The target is a CARDB domain-containing protein from Kitasatospora, and the sequence used may represent only one of its domains.

Target sequence: MLATLDTGGNALGDVVITGVPRARTGGLHAVVVTITNTGLDTASYAVQVDFTDTSGKTVDSAVVGAERLPAGEQAQPVAFSRAPADQTLLPVVVKAVRF

The site centres on an exposed strand and the neighbouring strands and loops. The starting binder is a 94-residue minibinder.

Starting sequence: MARLEINGVRIELGKRYRLRNRETGEIAILRAEPPEDPRAAYYLVIRNEKGGPPRRFFAEAKRPEDRESPEELARILSLALEGVMPNWEVTRLD

Backbone model:
Amino acid sequence: MLATLDTGGNALGDVVITGVPRARTGGLHAVVVTITNTGLDTASYAVQVDFTDTSGKTVDSAVVGAERLPAGEQAQPVAFSRAPADQTLLPVVVKAVRF
Amino acid sequence: MARLEINGVRIELGKRYRLRNRETGEIAILRAEPPEDPRAAYYLVIRNEKGGPPRRFFAEAKRPEDRESPEELARILSLALEGVMPNWEVTRLD
Repeated sequence: MLATLDTGGNALGDVVITGVPRARTGGLHAVVVTITNTGLDTASYAVQVDFTDTSGKTVDSAVVGAERLPAGEQAQPVAFSRAPADQTLLPVVVKAVRF
Repeated sequence: MARLEINGVRIELGKRYRLRNRETGEIAILRAEPPEDPRAAYYLVIRNEKGGPPRRFFAEAKRPEDRESPEELARILSLALEGVMPNWEVTRLD
């Protein structure tokens, strides 16, 4: 998982996250990670999302991605964390690669 | 097969559902498909009625050794989609 993040080109510009309100998930920490292949060729993506506390400390991490995403298409994996529901966490994309 | 619901509507593999945004009137078509990756329970393929490429929503286990069951992943997917699409009506087409 993390080794894949070291082998690709920087793809942060192809990634947007949408937070999922915890009131609607019963307290699950989750984000929808939208990956758009803006290139001309099929490509794979790997994206690391950290769930950080209010001081900026990483509490949990998830790696999501898309394999062989056709040009112009989107994949929307869900990154989630089982951290306690009463903890406030801010999801942050810390790395995204295209390969 | 894991149970998948979105906004109170049961989603079955291979069936089509209309998603309608109550605020904007935007329409999209959803179809649940088996995932290419066995670590996921479903791919929800969504295409906006006005065009554009399809989008695939899915939830997958965080690691190969992770303990998420297909049922748990389907629940996570349902909750995530309901959370980001709260004002969308879901109607079965077939």

All structures and outcomes here are computed predictions, and none has been checked by experiment.

Binder strand 4 initially pairs with the target strand running from Q74 to V78. Binder helix 1 lies against target T25, L28, V78 and F80, while charged binder residues meet target D60 and R82. Each round mutates the best design so far, called the baseline, and is compared with it. Mutations always refer to the binder.

Round 1 tests F58→I + A80→W. F58 forms backbone hydrogen bonds with target Q76 and V78 and rests on P77, while A80 touches target V78. The variant is predicted to bind far more weakly than the baseline. No reliable pose emerges. Tryptophan may crowd the interface, or isoleucine may cover the proline poorly.

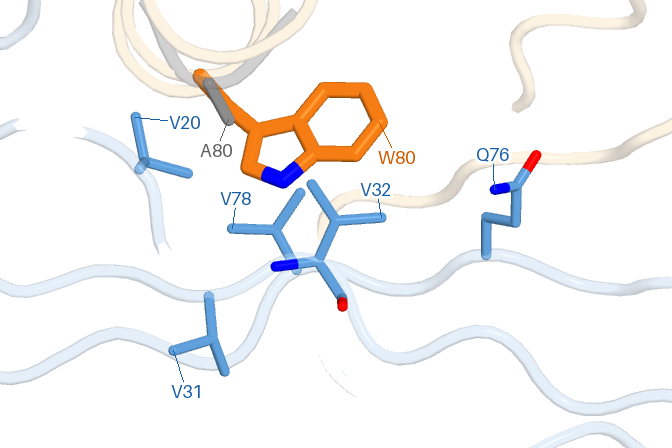
A80→W overlaid on the baseline pose near target V20, V32 and V78, with the old side chain gray, the new one orange and target residues blue. Dashes in these pictures mark polar contacts in a single prediction; the text follows the consensus of the predictions, so the two can differ.

Round 2 combines P53→R + F57→N. P53 lies against target G72 and E73, and F57 against target V32 and Q76. The modelled binder holds the target much more loosely and finds no dependable position. Losing either a rigid loop residue or an aromatic cover for the valine could be responsible.

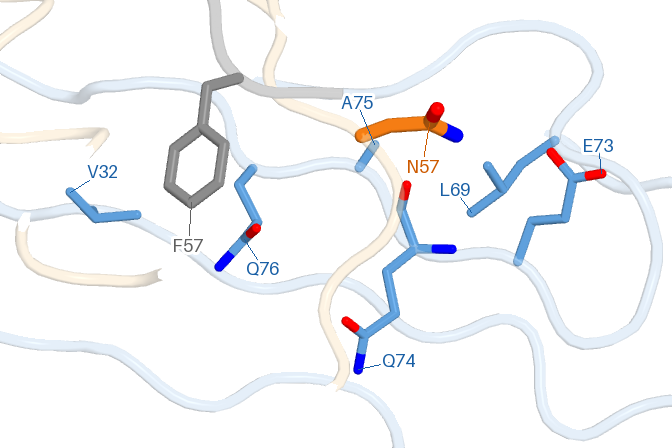
F57→N overlaid on the baseline pose near target V32 and Q76.

Round 3 introduces R56→Q + E72→Y. The R56 backbone pairs with target Q74 and Q76, and E72 forms a salt bridge with target R82. As a result, predicted affinity falls sharply. The complex has no settled pose, and the two mutations cannot be assessed separately.

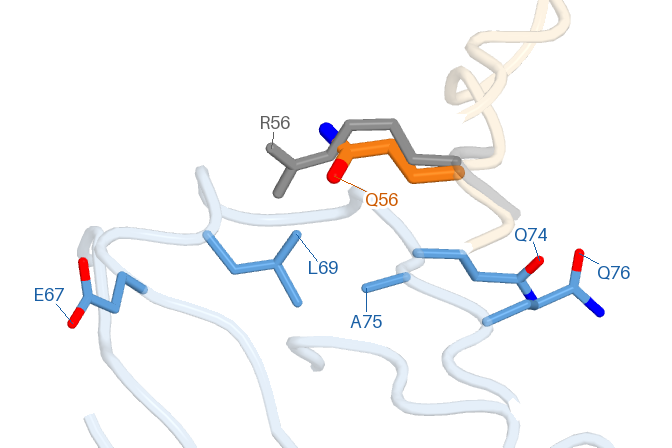
R56→Q near target E67, Q74 and Q76.

Round 4 tests F58→L + P86→I, replacing the ring on target P77 and a loop proline that contacts target R24. Swapped into the baseline, the pair severely impairs computed binding. The binder cannot be placed with confidence. Leucine may be a poor substitute for a flat ring against proline, although the loop change could also matter.

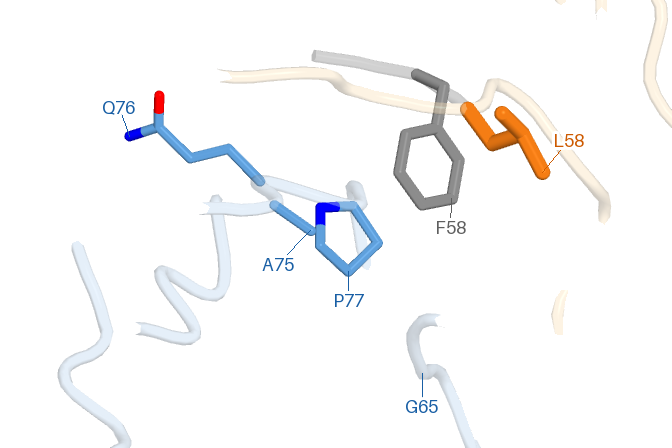
F58→L overlaid on the baseline pose near target Q76 and P77.

Round 5 makes the single mutation R56→F, at a residue whose backbone bonds to target Q74 and Q76. The predicted interaction is weakened. Those bonds persist, and the new ring touches target E73. Because target E67 and E73 are both acidic, a positive side chain probably suits this neighbourhood better.

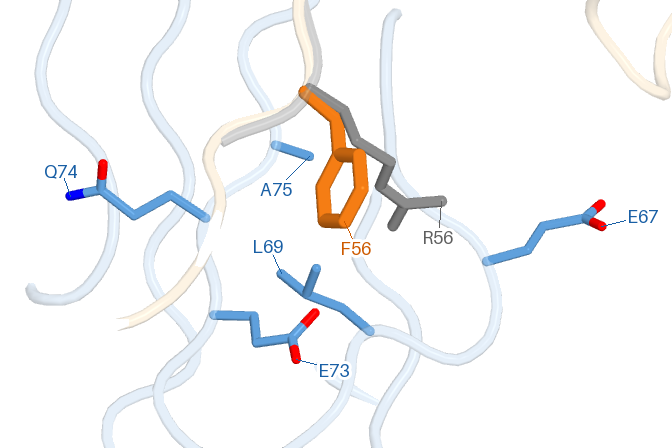
R56→F near target E67, E73 and Q74.

Round 6 applies L73→Q + L79→I in helix 1. L73 grazes target F80, and L79 rests on target T25. The pair pushes predicted binding downward. I79 keeps its contact, but Q73 makes no lasting one. Binder A59 and V84 lose target V78 and T18, respectively, despite new polar links from binder R56 to target E73 and from binder E60 to the target G65 backbone. A shift in nonpolar packing is a plausible cause.

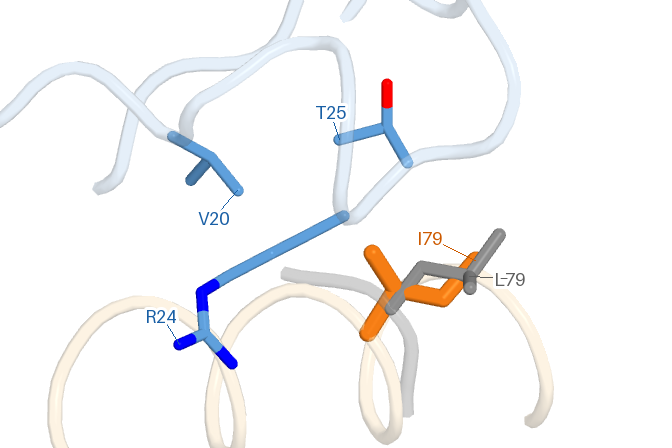
L79→I near target V20, R24 and T25.

Round 7 tests I29→T + L81→F, in strand 2 and helix 1, where neither residue consistently touches the target. The variant is predicted to bind far more strongly and becomes the baseline. The new side chains also stay off the target, but binder R55 gains a hydrogen bond to target Q76, and binder F58 now packs against the same residue. Altered packing within the binder may seat strand 4 better, though neither mutation can be credited alone.

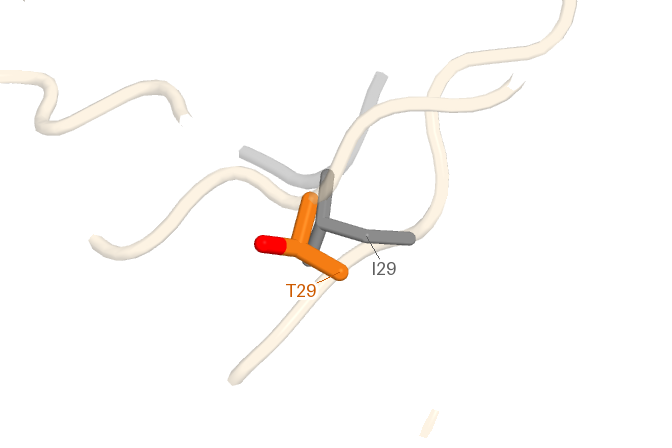
I29→T, with no target residue close enough to be shown.

Round 8 combines P53→E + E68→G. P53 lightly brushes target G72 and E73, while E68 contacts target F80 and forms a salt bridge with R82. The modelled binder grips much more loosely, with no credible pose. Likely liabilities are an acid placed near target E73, the missing salt bridge and more flexible loops.

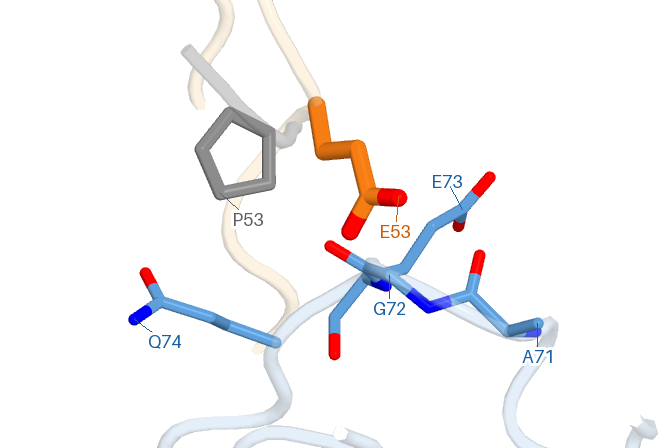
P53→E overlaid on the baseline pose near target G72 and E73.

Round 9 tests R55→M. The arginine lies along target Q74 and Q76 and hydrogen-bonds to Q76. Predicted affinity decreases. Methionine retains only the packing on Q76, and binder R56 loses its backbone pairing with target Q74 while gaining a backbone hydrogen bond to Q76. Arginine's long, polar side chain appears to help secure this end of the strand pair.

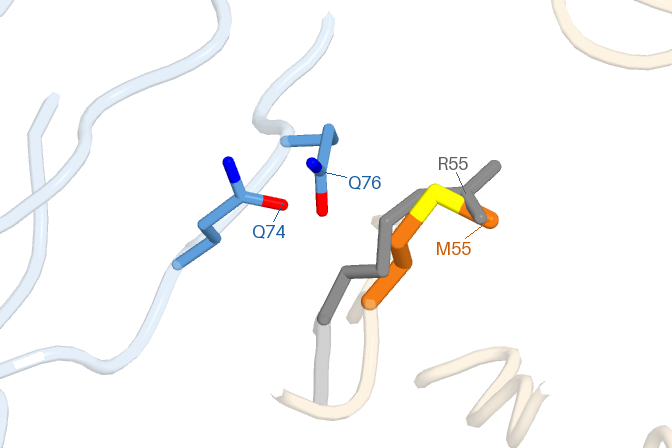
R55→M beside target Q74 and Q76.

Round 10 introduces D66→W + E68→Q. D66 has no regular target partner, whereas E68 engages target F80 and R82. The change greatly impairs computed binding. W66 takes over packing on F80 and R82, Q68 disengages, and binder K62 loses its salt bridge with target D60. Added aromatic contact apparently cannot make up for the lost charge pairs.

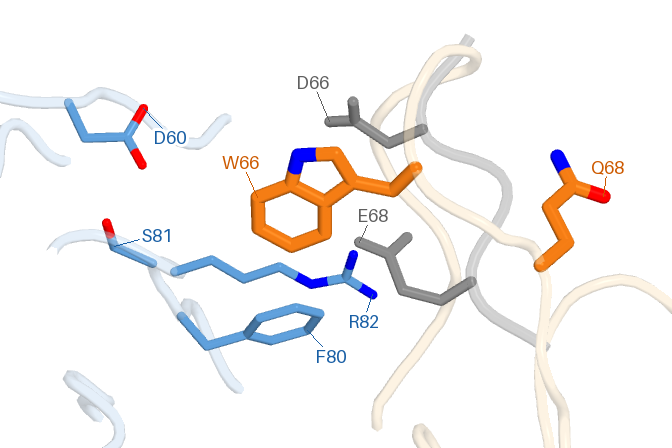
D66→W + E68→Q near target D60, F80 and R82.

Round 11 tests L79→N + E82→Q. L79 contacts target T25, and E82 only skims target R24. The predicted interaction is essentially preserved, and the baseline is unchanged. N79 touches both target residues and hydrogen-bonds to the T25 backbone, while Q82 packs on R24. This edge seems able to accept polar side chains, although the extra contacts bring no clear gain.

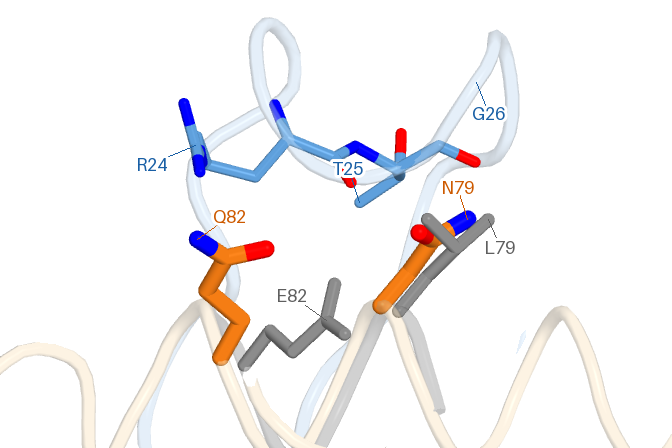
L79→N + E82→Q near target R24 and T25.

Round 12 applies N7→F + E72→S. Loop residue N7 makes no persistent target contact, and E72 forms a salt bridge with target R82. The pair pushes predicted binding upward and is carried forward. F7 just reaches target R24, and S72 hydrogen-bonds to R82. The salt bridge from position 72 is thus dispensable here, perhaps because binder E68 also pairs with R82. The contacts do not clearly explain the gain.

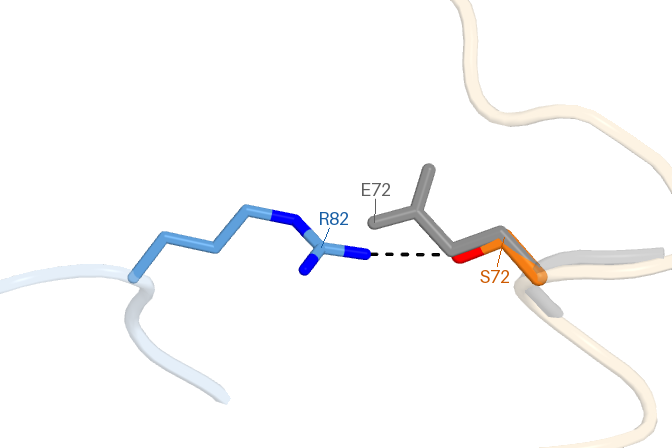
E72→S beside target R82.

Round 13 tests E60→Q in strand 4. E60 contacts target V64 and hydrogen-bonds to the G65 backbone. Predicted binding is stronger, and this variant becomes the baseline. Q60 keeps both contacts, adds packing on target P77 and forms a backbone hydrogen bond with target V78. Binder R39 also gains a bond to the target V63 backbone. A neutral amide is probably easier to bury against this nonpolar patch than a carboxylate, allowing the strand pairing to extend.

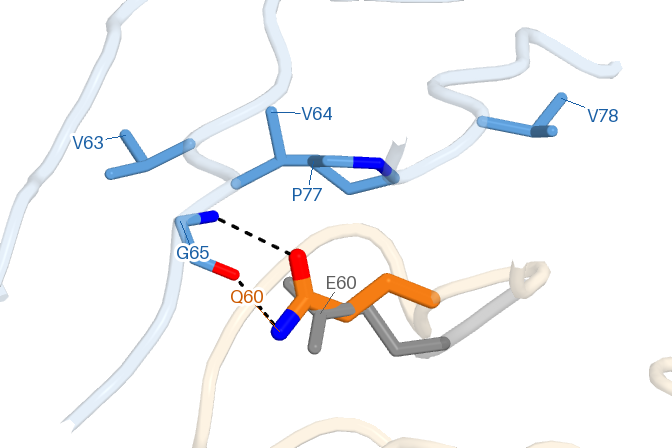
E60→Q among target V64, G65, P77 and V78.

Round 14 combines K62→W + A80→F. K62 forms a salt bridge with target D60, touches A62 and pairs with the V63 backbone, while A80 contacts target V78. The modelled binder attaches far more loosely. W62 packs on target M1, V63 and V64, and the new phenylalanine on target T25, L28, A30, V78 and F80. However, the salt bridge and backbone bond at position 62 disappear, binder Q60 loses target P77 and V78, and binder R39 trades target V63 for a salt bridge with E67. Binder D37 also approaches the like-charged target E67. The bulky rings probably force the binder out of its close fit.

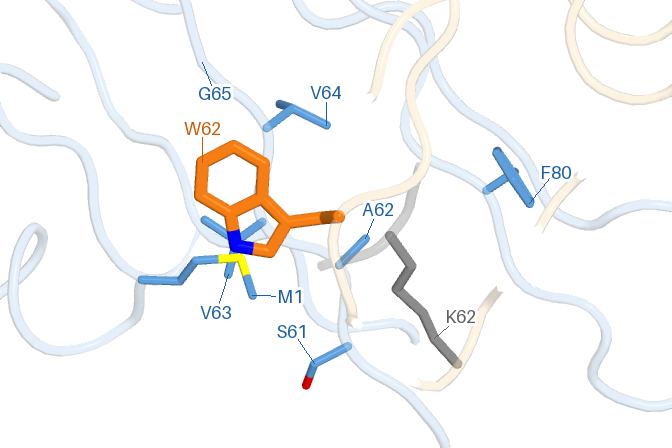
K62→W near target M1, A62, V63 and V64.

Round 15 tests R39→I + F58→V. R39 hydrogen-bonds to the target V63 backbone, and F58 pairs with target Q76 and V78 while covering Q76 and P77. Predicted affinity drops steeply, and no convincing pose remains. Isoleucine cannot supply the side-chain hydrogen bond and valine offers less surface than the ring, so either could contribute.

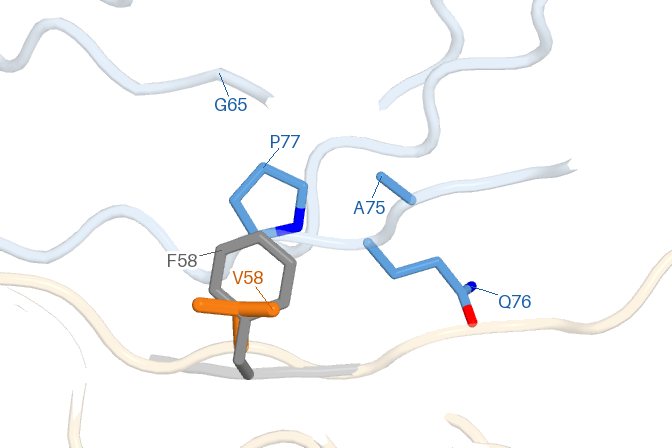
F58→V overlaid on the baseline pose near target Q76 and P77.

Round 16 introduces R55→K + L79→Q. R55 contacts target Q74 and hydrogen-bonds to Q76, and L79 rests on target T25. The pair strongly impairs computed binding and leaves the pose undetermined. Since position 79 accepted asparagine in another pair, the shorter lysine is a reasonable suspect, but its effect is not isolated.

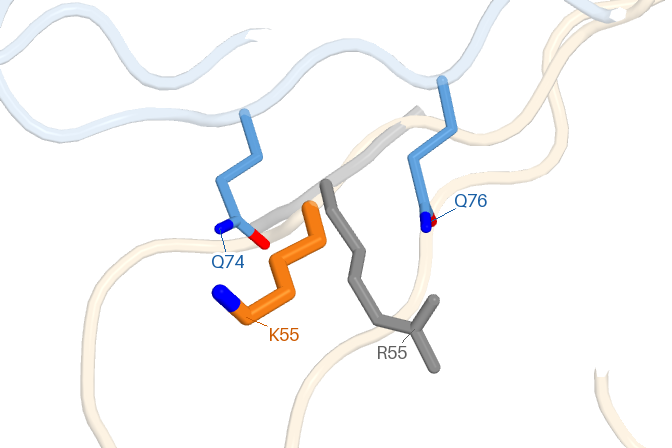
R55→K overlaid on the baseline pose beside target Q74 and Q76.

The best design overall is the round 13 variant, which carries N7→F + I29→T + E60→Q + E72→S + L81→F. It is predicted to bind far better than the starting design, with a confidently modelled interface.

Final sequence: MARLEIFGVRIELGKRYRLRNRETGEIATLRAEPPEDPRAAYYLVIRNEKGGPPRRFFAQAKRPEDRESPESLARILSLAFEGVMPNWEVTRLD

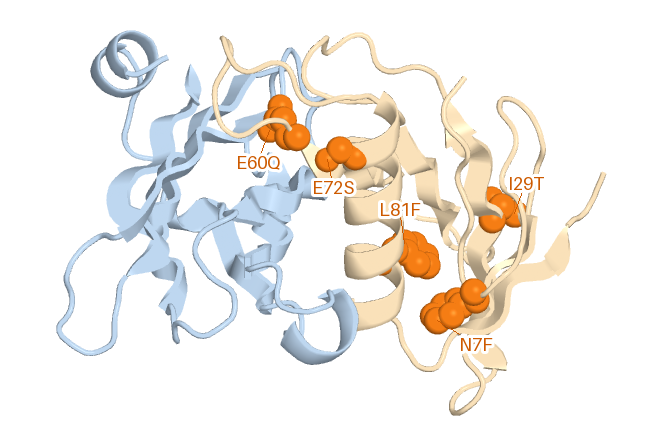
The final complex, with the target pale blue, the binder pale orange and side chains that differ from the start shown as orange spheres.

The predictions favor a binder strand that pairs with the backbone of target Q74, Q76 and V78. Its preferred side chains are arginine at 55 for target Q76, arginine at 56 near the acidic target residues, and neutral glutamine at 60 against target V64 and P77. Phenylalanines at binder 57 and 58 cover target V32 and P77 and appear worth keeping, as does the proline at 53, although each was replaced only alongside another mutation.

Around that strand, the models favor binder K62 opposite target D60 and binder E68 opposite target R82, with serine sufficient at 72. Binder I76, A80 and V84 provide compact nonpolar packing on target L28, F80, V78 and V32, and positions off the interface, such as 29 and 81, may help indirectly. The main things to avoid, on the evidence of paired mutations, are large aromatics at 62 and 80, aliphatic replacements at 58, and removal of the charges at 62 and 68. Extra contact area is not predicted to help when it costs strand pairing or these salt bridges.